# Minibinder swaps against Flavobacterium Skp

The site on Flavobacterium Skp, a periplasmic chaperone for outer membrane proteins, posed a problem of mixed chemistry. Its helices carried hydrophobic side chains interspersed with acidic and basic ones, so a binder had to cover nonpolar surface while accommodating nearby charges.

Target sequence: MKKLLALAALSVAMISCQETATAKKDEFKTGYIDTSVLLDKYDKFKDENEKFKVKSEEMGRPLQAKGKQLEAEMANFQRAAQANGPAWAQQKYAELKQREQALLAERNEVLGKIDQEGGKLKDTLVSQIRKYITDYGKKEKFDYILTTSDDAPTVIFAKDSYNLTDKLVKLLNEEYKATKEKK

Starting 94-residue minibinder: MTLEELFEKLKKAKNEEEIEEVKEEFVEELIEEYGFSEEIAEEAAEEIVSKIEEFLEKARRDPFGGFYDIMFKPVFLDDLDFLIKRFLMRSLAQ

Computed backbone of the complex, before any changes:
């Protein structure tokens, strides 16, 4: 009876130590997100970037046609100059130069519009992602959530369990899908 | 070598020596494709490589710089193609 009670008491003490050790999970909680992987797998970015690409290509198509024509005439210039003589060559060179300058000016205007639209899209998406990560970190009681990327590596090493990227991508894509279904 | 291939080689370059090797390769391509003088090809390669490095550096400034790279790379490469036309025009003056 006493030997059996002593063994039972020892077993309870060992279980209590394990529970106390496992209950000590109120510790510094951190994770990281690889934004290079996020960009590759985030469906909203892929969809919005495709729309931006199509629109940018449409805006640039007339410039591409003018550029090809101008390049062809520049490539033919030396032969045409030999065939038509120096007075023709001087006049044609002045014409090509004016067309080149006008084309560059038109290109700069189109690039300004593309840059403004793309910059706005980038700022909106980054702001939404930062807000989602912030809300997630508060909800899941993280002390820090770090970002790293291929081009700006700030996390040189961490255990795989600290990598939140795939989980957050999944959650972001589920949220995006729900938003599309309400539309 | 295409402008996209040049871009990717410069993105992978680890140091100034590798950047110079890629630049020299591009100079030879400009001479072969456009018939540029060595002087014009070197000026064009220097300006194009410098613009690519500036673009890549802008992407490296923050963890979301990859948005910039992916979104603007096609537009940027098209702009470099227009820059080559400027050097072609200068080549005609020589």
């Amino acid at each position: 009876m006493k030997k059996l009670l002593a063994l039972a008491a020892l077993s309870v003490a060992m279980i209590s130590c394990q529970e106390t050790a496992t209950a000590k999970k109120d510790e510094f909680k951190t994770g990281y997100i690889d934004t290079s992987v996020l960009l590759d797998k985030y469906d909203k970015f892929k969809d919005e970037n495709e729309k931006f690409k199509v629109k940018s290509e449409e805006m640039g198509r007339p410039l591409q046609a003018k550029g090809k024509q101008l390049e062809a005439e520049m490539a033919n210039f030396q032969r045409a100059a030999q065939a038509n003589g120096p007075a023709w060559a001087q006049q044609k060179y002045a014409e090509l130069k004016q067309r080149e300058q006008a084309l560059l000016a038109e290109r700069n205007e189109v690039l300004g519009k593309i840059d403004q639209e793309g910059g706005k899209l980038k700022d909106t998406l980054v702001s939404q992602i930062r807000k989602y990560i912030t809300d997630y970190g508060k909800k899941e009681k993280f002390d820090y959530i770090l970002t790293t990327s291929d081009d700006a590596p700030t996390v040189i090493f961490a255990k795989d369990s600290y990598n939140l990227t795939d989980k957050l991508v999944k959650l972001l894509n589920e949220e995006y899908k729900a938003t599309k279904e309400k539309k | 070598m295409t402008l996209e291939e040049l871009f990717e080689k410069l993105k992978k370059a680890k140091n100034e020596e590798e950047i110079e090797e890629v630049k020299e390769e591009f100079v030879e391509e400009l001479i072969e494709e456009y018939g540029f003088s060595e002087e014009i090809a070197e000026e064009a390669a220097e300006e194009i490589v410098s613009k690519i490095e500036e673009f890549l550096e802008k992407a490296r400034r923050d963890p979301f710089g990859g948005f910039y790279d992916i979104m603007f790379k096609p537009v940027f490469l098209d702009d470099l193609d227009f820059l080559i036309k400027r050097f072609l025009m200068r080549s005609l003056a020589q």

All structures and binding outcomes here were computed, and none was checked by experiment. Each candidate was built on and compared with the baseline, the best design up to that point. Swaps always refer to the binder.

Candidate 1. M71H+L88F changed two residues in the binder's fourth helix. M71 had nestled among target F45, F52, G118, L121 and K122, and L88 against target E71 and M74. Predicted binding after the swaps was weaker. H71 kept target F52 and hydrogen-bonded to N49, while F88 added target A75. Lost hydrophobic packing at binder position 71 was the likelier cause.

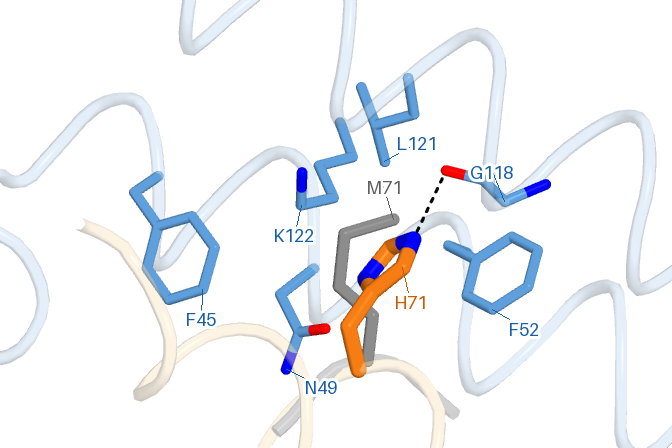
M71H, with the old side chain in gray, the new one in orange, and target F45, N49, F52, G118, L121 and K122 in blue. Throughout, dashed lines are the polar contacts of just the one model drawn; the discussion ignores those that don't recur across predictions.

Candidate 2. In A59N+D62R+F72N+F82Q, A59 had lacked a steady partner and D62 had grazed target A152. F72 had lain against target F52, D115 and G118, and F82 against L63, L103 and R107. The model indicated a greatly weakened interface. No reliable binding pose emerged, perhaps because two aromatic rings became polar amides, although the charge reversal could also have contributed.

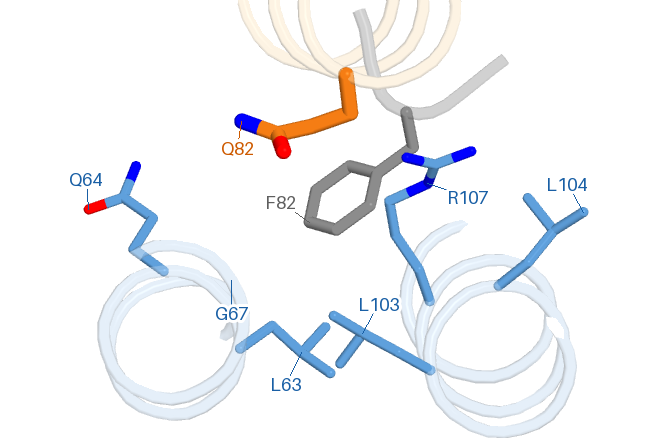
F82Q, with target L63, L103, L104 and R107.

Candidate 3. L88A+M89F replaced a leucine touching target E71 and M74 and a methionine touching target M74, Y93, L96, K97 and E100. The computed verdict was roughly neutral for binding, and the baseline stayed. F89 kept the methionine's partners, while A88 made no steady contact, suggesting that L88 had contributed little.

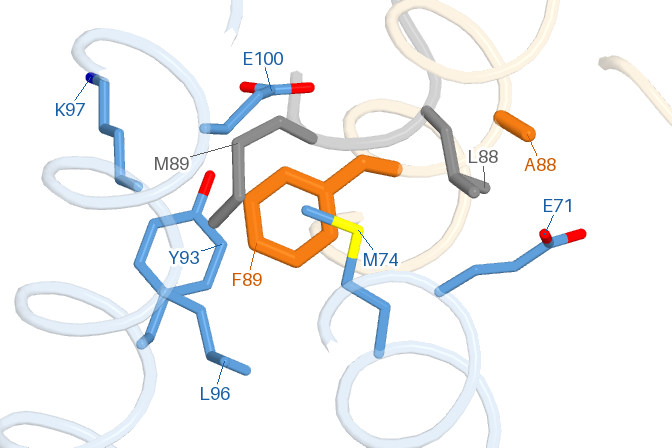
L88A+M89F, with target E71, M74, Y93 and K97.

Candidate 4. D69I+V75P replaced an aspartate near target D151 and a valine that touched target I114 and hydrogen-bonded through the backbone to R107. This binder was predicted to outbind the baseline, and both swaps were carried forward. P75 preserved the valine's contacts, and I69 only brushed target D151. Relief of charge repulsion was a plausible reason, though neither swap was tested alone.

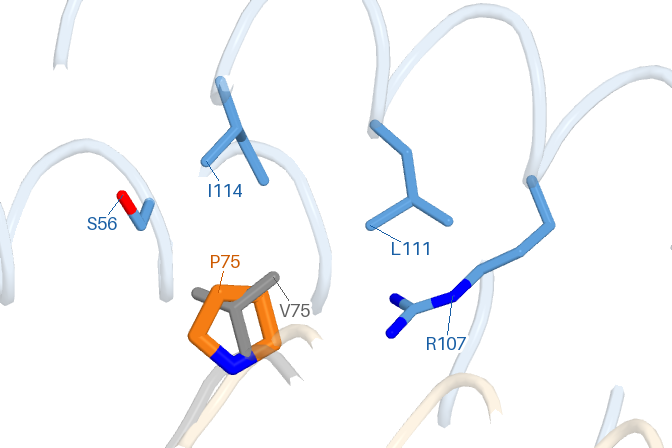
V75P, with target S56, R107, L111 and I114.

Candidate 5. Before F67L+I69V+L88S+L92H, F67 had contacted target L39, F45, K122 and I129, and I69 had grazed D151. L88 and L92 had shared target M74, with L92 also reaching F77 and Y93. Following the swaps, the binder was expected to bind far less tightly. L67 fell short of target I129, V69 still grazed D151, and S88 and H92 lost their predecessors' packing. Reduced hydrophobic coverage probably mattered.

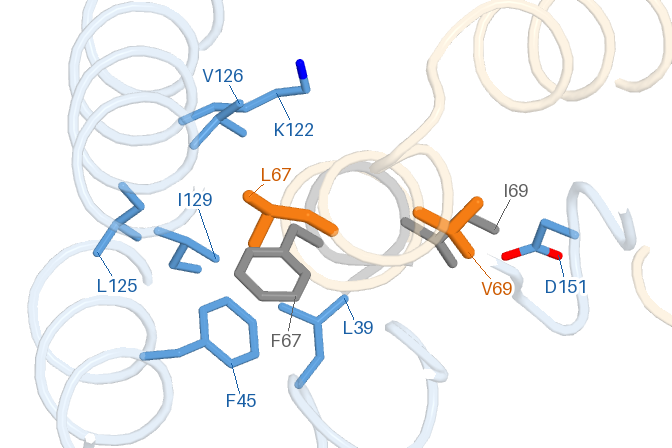
F67L+I69V, with target L39, F45, I129 and D151.

Candidate 6. D62Q+F64M altered the binder loop, where D62 had formed a salt bridge with target K122 and F64 had covered T35, V126, I129 and R130. The swaps rendered the modelled binder much less sticky. Q62 barely reached target K122, M64 lost R130, and binder P63 lost its backbone hydrogen bond to target T35. The loop may have become less well seated.

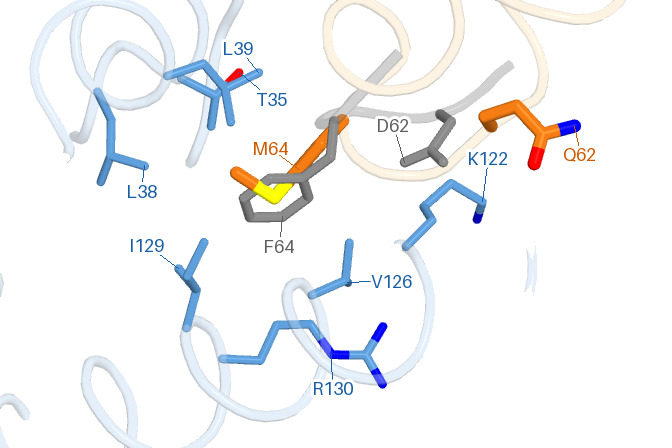
D62Q+F64M, with target T35, K122, V126 and R130.

Candidate 7. F64D+D78P replaced the same loop phenylalanine and an aspartate hydrogen-bonded to target Q64. Predicted binding afterward was far weaker. With no dependable pose, contacts could not explain the result. Proline lacks a backbone amide hydrogen, so it may have distorted the binder's fourth helix here.

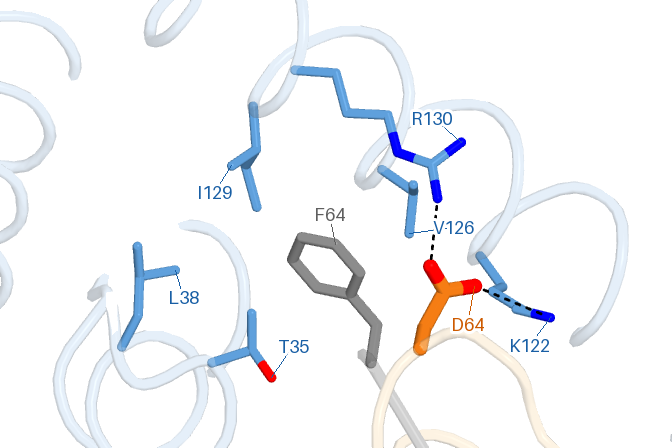
F64D, with target T35, V126, I129 and R130.

Candidate 8. Before P63A+Y68N+D78L+L88E, P63 and D78 had hydrogen-bonded to target T35 and Q64, while Y68 and L88 had touched target K122 and M74. The model left the interface about as strong, and the baseline stayed. A63 kept the backbone bond, N68 hydrogen-bonded to target K122, L78 rested on Q64, and E88 approached the like-charged E71. These positions appeared tolerant, even with binder D62's salt bridge lost.

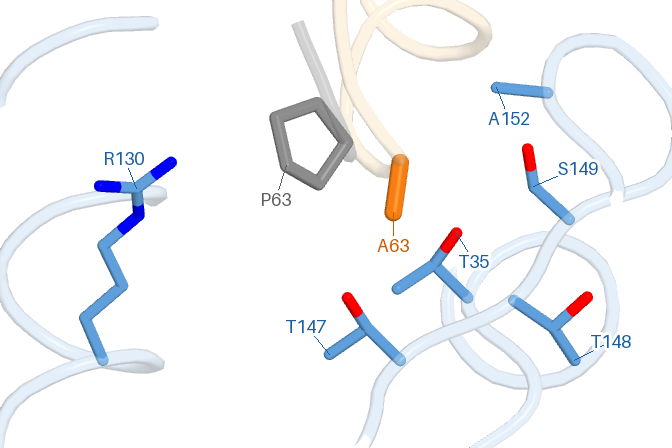
P63A, with target T35, T147 and T148.

Candidate 9. D62Y+F72M replaced the aspartate paired with target K122 and the ring lying over target D115 and G118. The computed verdict was strongly destabilizing for binding. The binder could not be placed reliably. The loop may have needed its aspartate, or a flat ring may have suited the surface over glycine better.

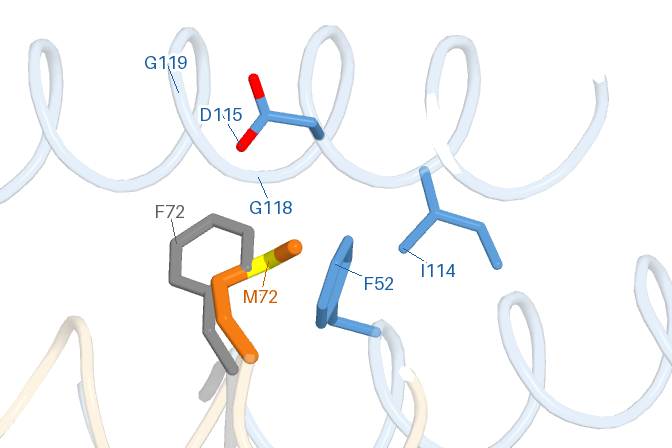
F72M, with target F52, D115 and G118.

Candidate 10. In F64W+G66K+F67V+I70S, F64 had covered the patch around target V126, G66 had skimmed L39 and D151, and F67 and I70 had shared L39 and F45. This binder was predicted to underperform the baseline by a wide margin. K66 gained a salt bridge to target D40 and S70 a hydrogen bond to N49, but W64, V67 and S70 lost target R130, I129 and L39, respectively. The polar gains apparently could not replace hydrophobic packing.

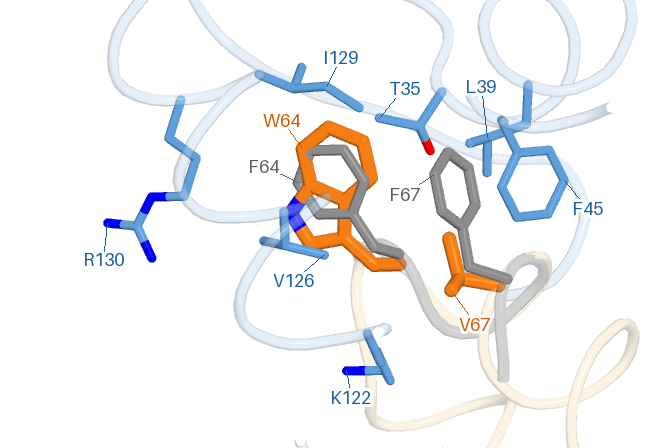
F64W+F67V, with target L39, F45, V126 and I129.

Candidate 11. F64D+K85M+R86I+A93T again changed the ring beside target V126 and R130. K85 had formed a salt bridge with target E71, R86 had touched E100, and A93 had touched Y93. Following these swaps, the binder was expected to bind more tightly, and all four entered the baseline. D64 formed a salt bridge with target R130, M85 lay along G67, K68 and E71, I86 reached L104, and T93 added M74. Charge pairing and nonpolar packing could both have helped. F64D had also appeared in candidate 7, pointing to D78P as the likely problem there.

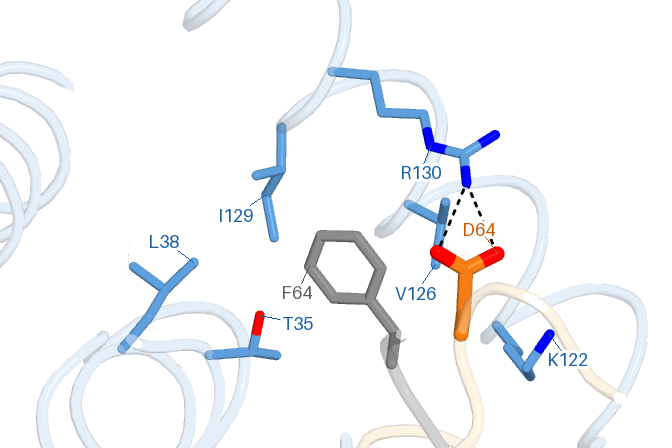
F64D, with target K122, V126, I129 and R130.

Candidate 12. K11R+D79L changed residues salt-bridged to target D151 and R107, respectively. The swaps made the modelled binder about as sticky as before and were not kept. R11 retained its bridge, while L79 lay against target R107 and L111 and made a backbone hydrogen bond to R107. Negative charge at binder position 79 therefore seemed dispensable.

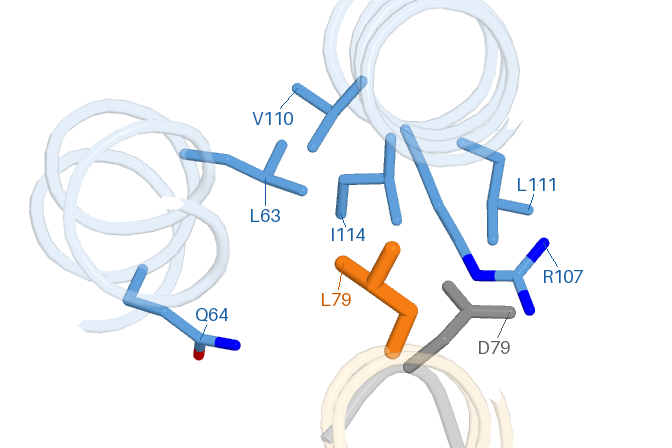
D79L, with target R107, L111 and I114.

Candidate 13. Before D64F+F82L+L88A+L92M, D64 had paired with target R130 and F82 had contacted L63, L103 and R107. L88 had grazed target E71, and L92 had touched A75. Predicted binding afterward was about the same, so the baseline stayed. F64 recovered its earlier packing, L82 lost target L103, A88 remained peripheral, and M92 added target M74. Packing and charge pairing looked like comparable options at binder position 64.

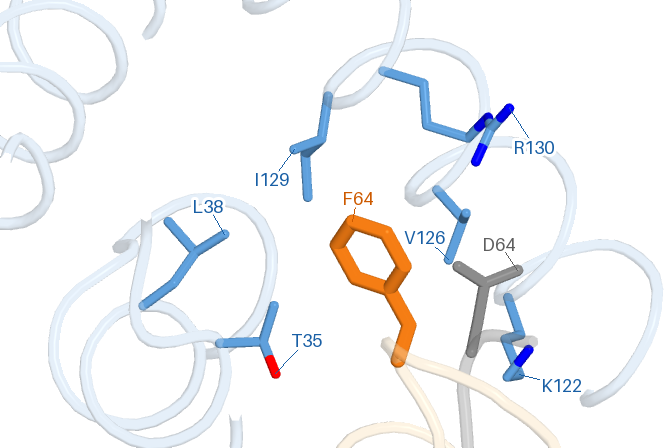
D64F, with target T35, V126, I129 and R130.

Candidate 14. L83Q+T93Y replaced a leucine against target R107 and a threonine against target M74 and Y93. The model indicated a much weaker interface. Both new side chains kept the same partners, so the contacts did not explain the loss.

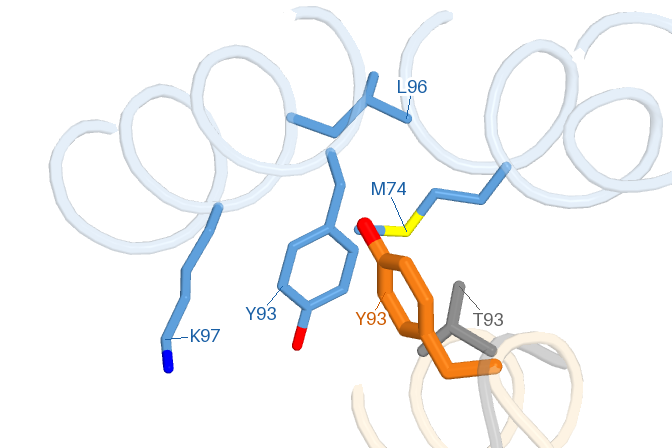
Binder swap T93Y, with target M74, Y93, L96 and K97.

Candidate 15. In D64W+Y68E+D79Y+I86M, the aspartates had paired with target R130 and R107, Y68 had brushed K122, and I86 had touched L104. The computed verdict was approximately neutral, leaving the baseline unchanged. W64 covered target T35, V126, I129 and R130, E68 formed a salt bridge with K122, Y79 hydrogen-bonded to N108, and M86 added E100. These gains may have offset the lost bridges.

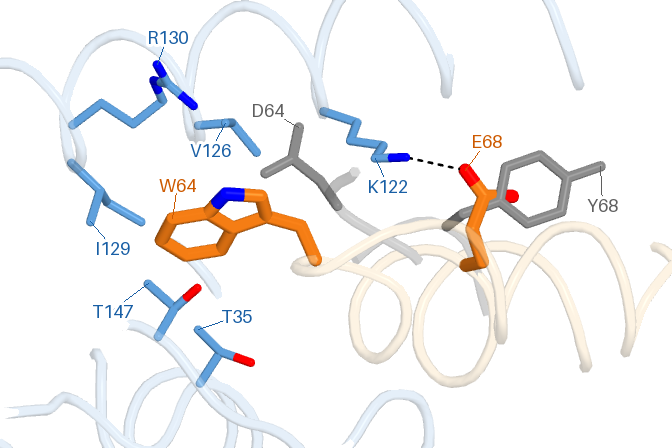
D64W+Y68E, with target K122, V126, I129 and R130.

Candidate 16. Before F67V+M71E+D79K+M89E, F67 and M71 had filled the hydrophobic region around target F45, D79 had paired with R107, and M89 had touched target L70, E71 and M74. This binder was predicted to fall far short of the baseline. No credible pose remained. Likely causes included a smaller side chain at binder position 67, carboxylates facing nonpolar surface, and lysine facing target R107.

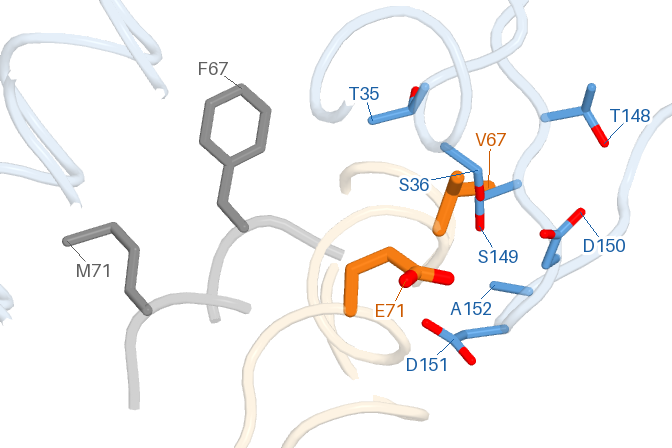
M71E+F67V laid onto the earlier design's pose, with target T35, S36, T148 and D151.

The best design was candidate 11, which carried F64D+D69I+V75P+K85M+R86I+A93T relative to the start. It was predicted to bind far better than the starting design, with a confidently modelled interface.

Final sequence: MTLEELFEKLKKAKNEEEIEEVKEEFVEELIEEYGFSEEIAEEAAEEIVSKIEEFLEKARRDPDGGFYIIMFKPPFLDDLDFLIMIFLMRSLTQ

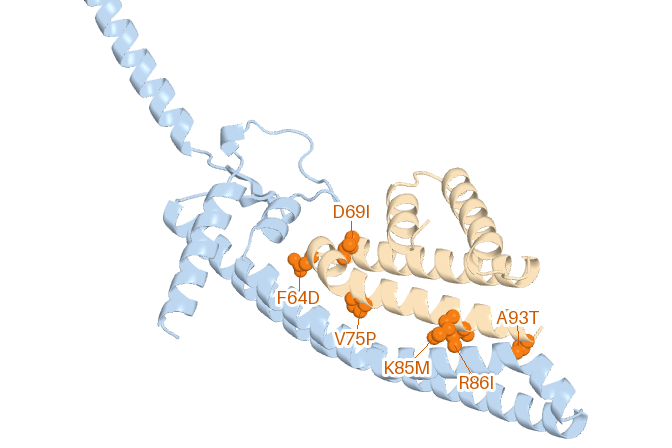
The final complex, with the target in pale blue, the binder in pale orange, and side chains differing from the start as orange spheres.

Overall, the predictions favored a long hydrophobic face on the binder's fourth helix. Binder F67, I70, M71 and F72 covered the region around target L39, F45 and F52. Farther along, the favored designs had phenylalanine or leucine at binder position 82, nonpolar residues at 83, 85, 86 and 89, and a small residue at 93. They also had uncharged I69 beside target D151, together with P75. Binder position 64 accepted either aspartate facing target R130 or an aromatic ring, while 68, 79 and 88 tolerated varied chemistry.

The predictions disfavored smaller or more polar residues at binder positions 67 and 70 to 72, replacement of D62, proline at 78, and L83Q+T93Y. Because every candidate combined swaps, these preferences remained inferences about the individual positions.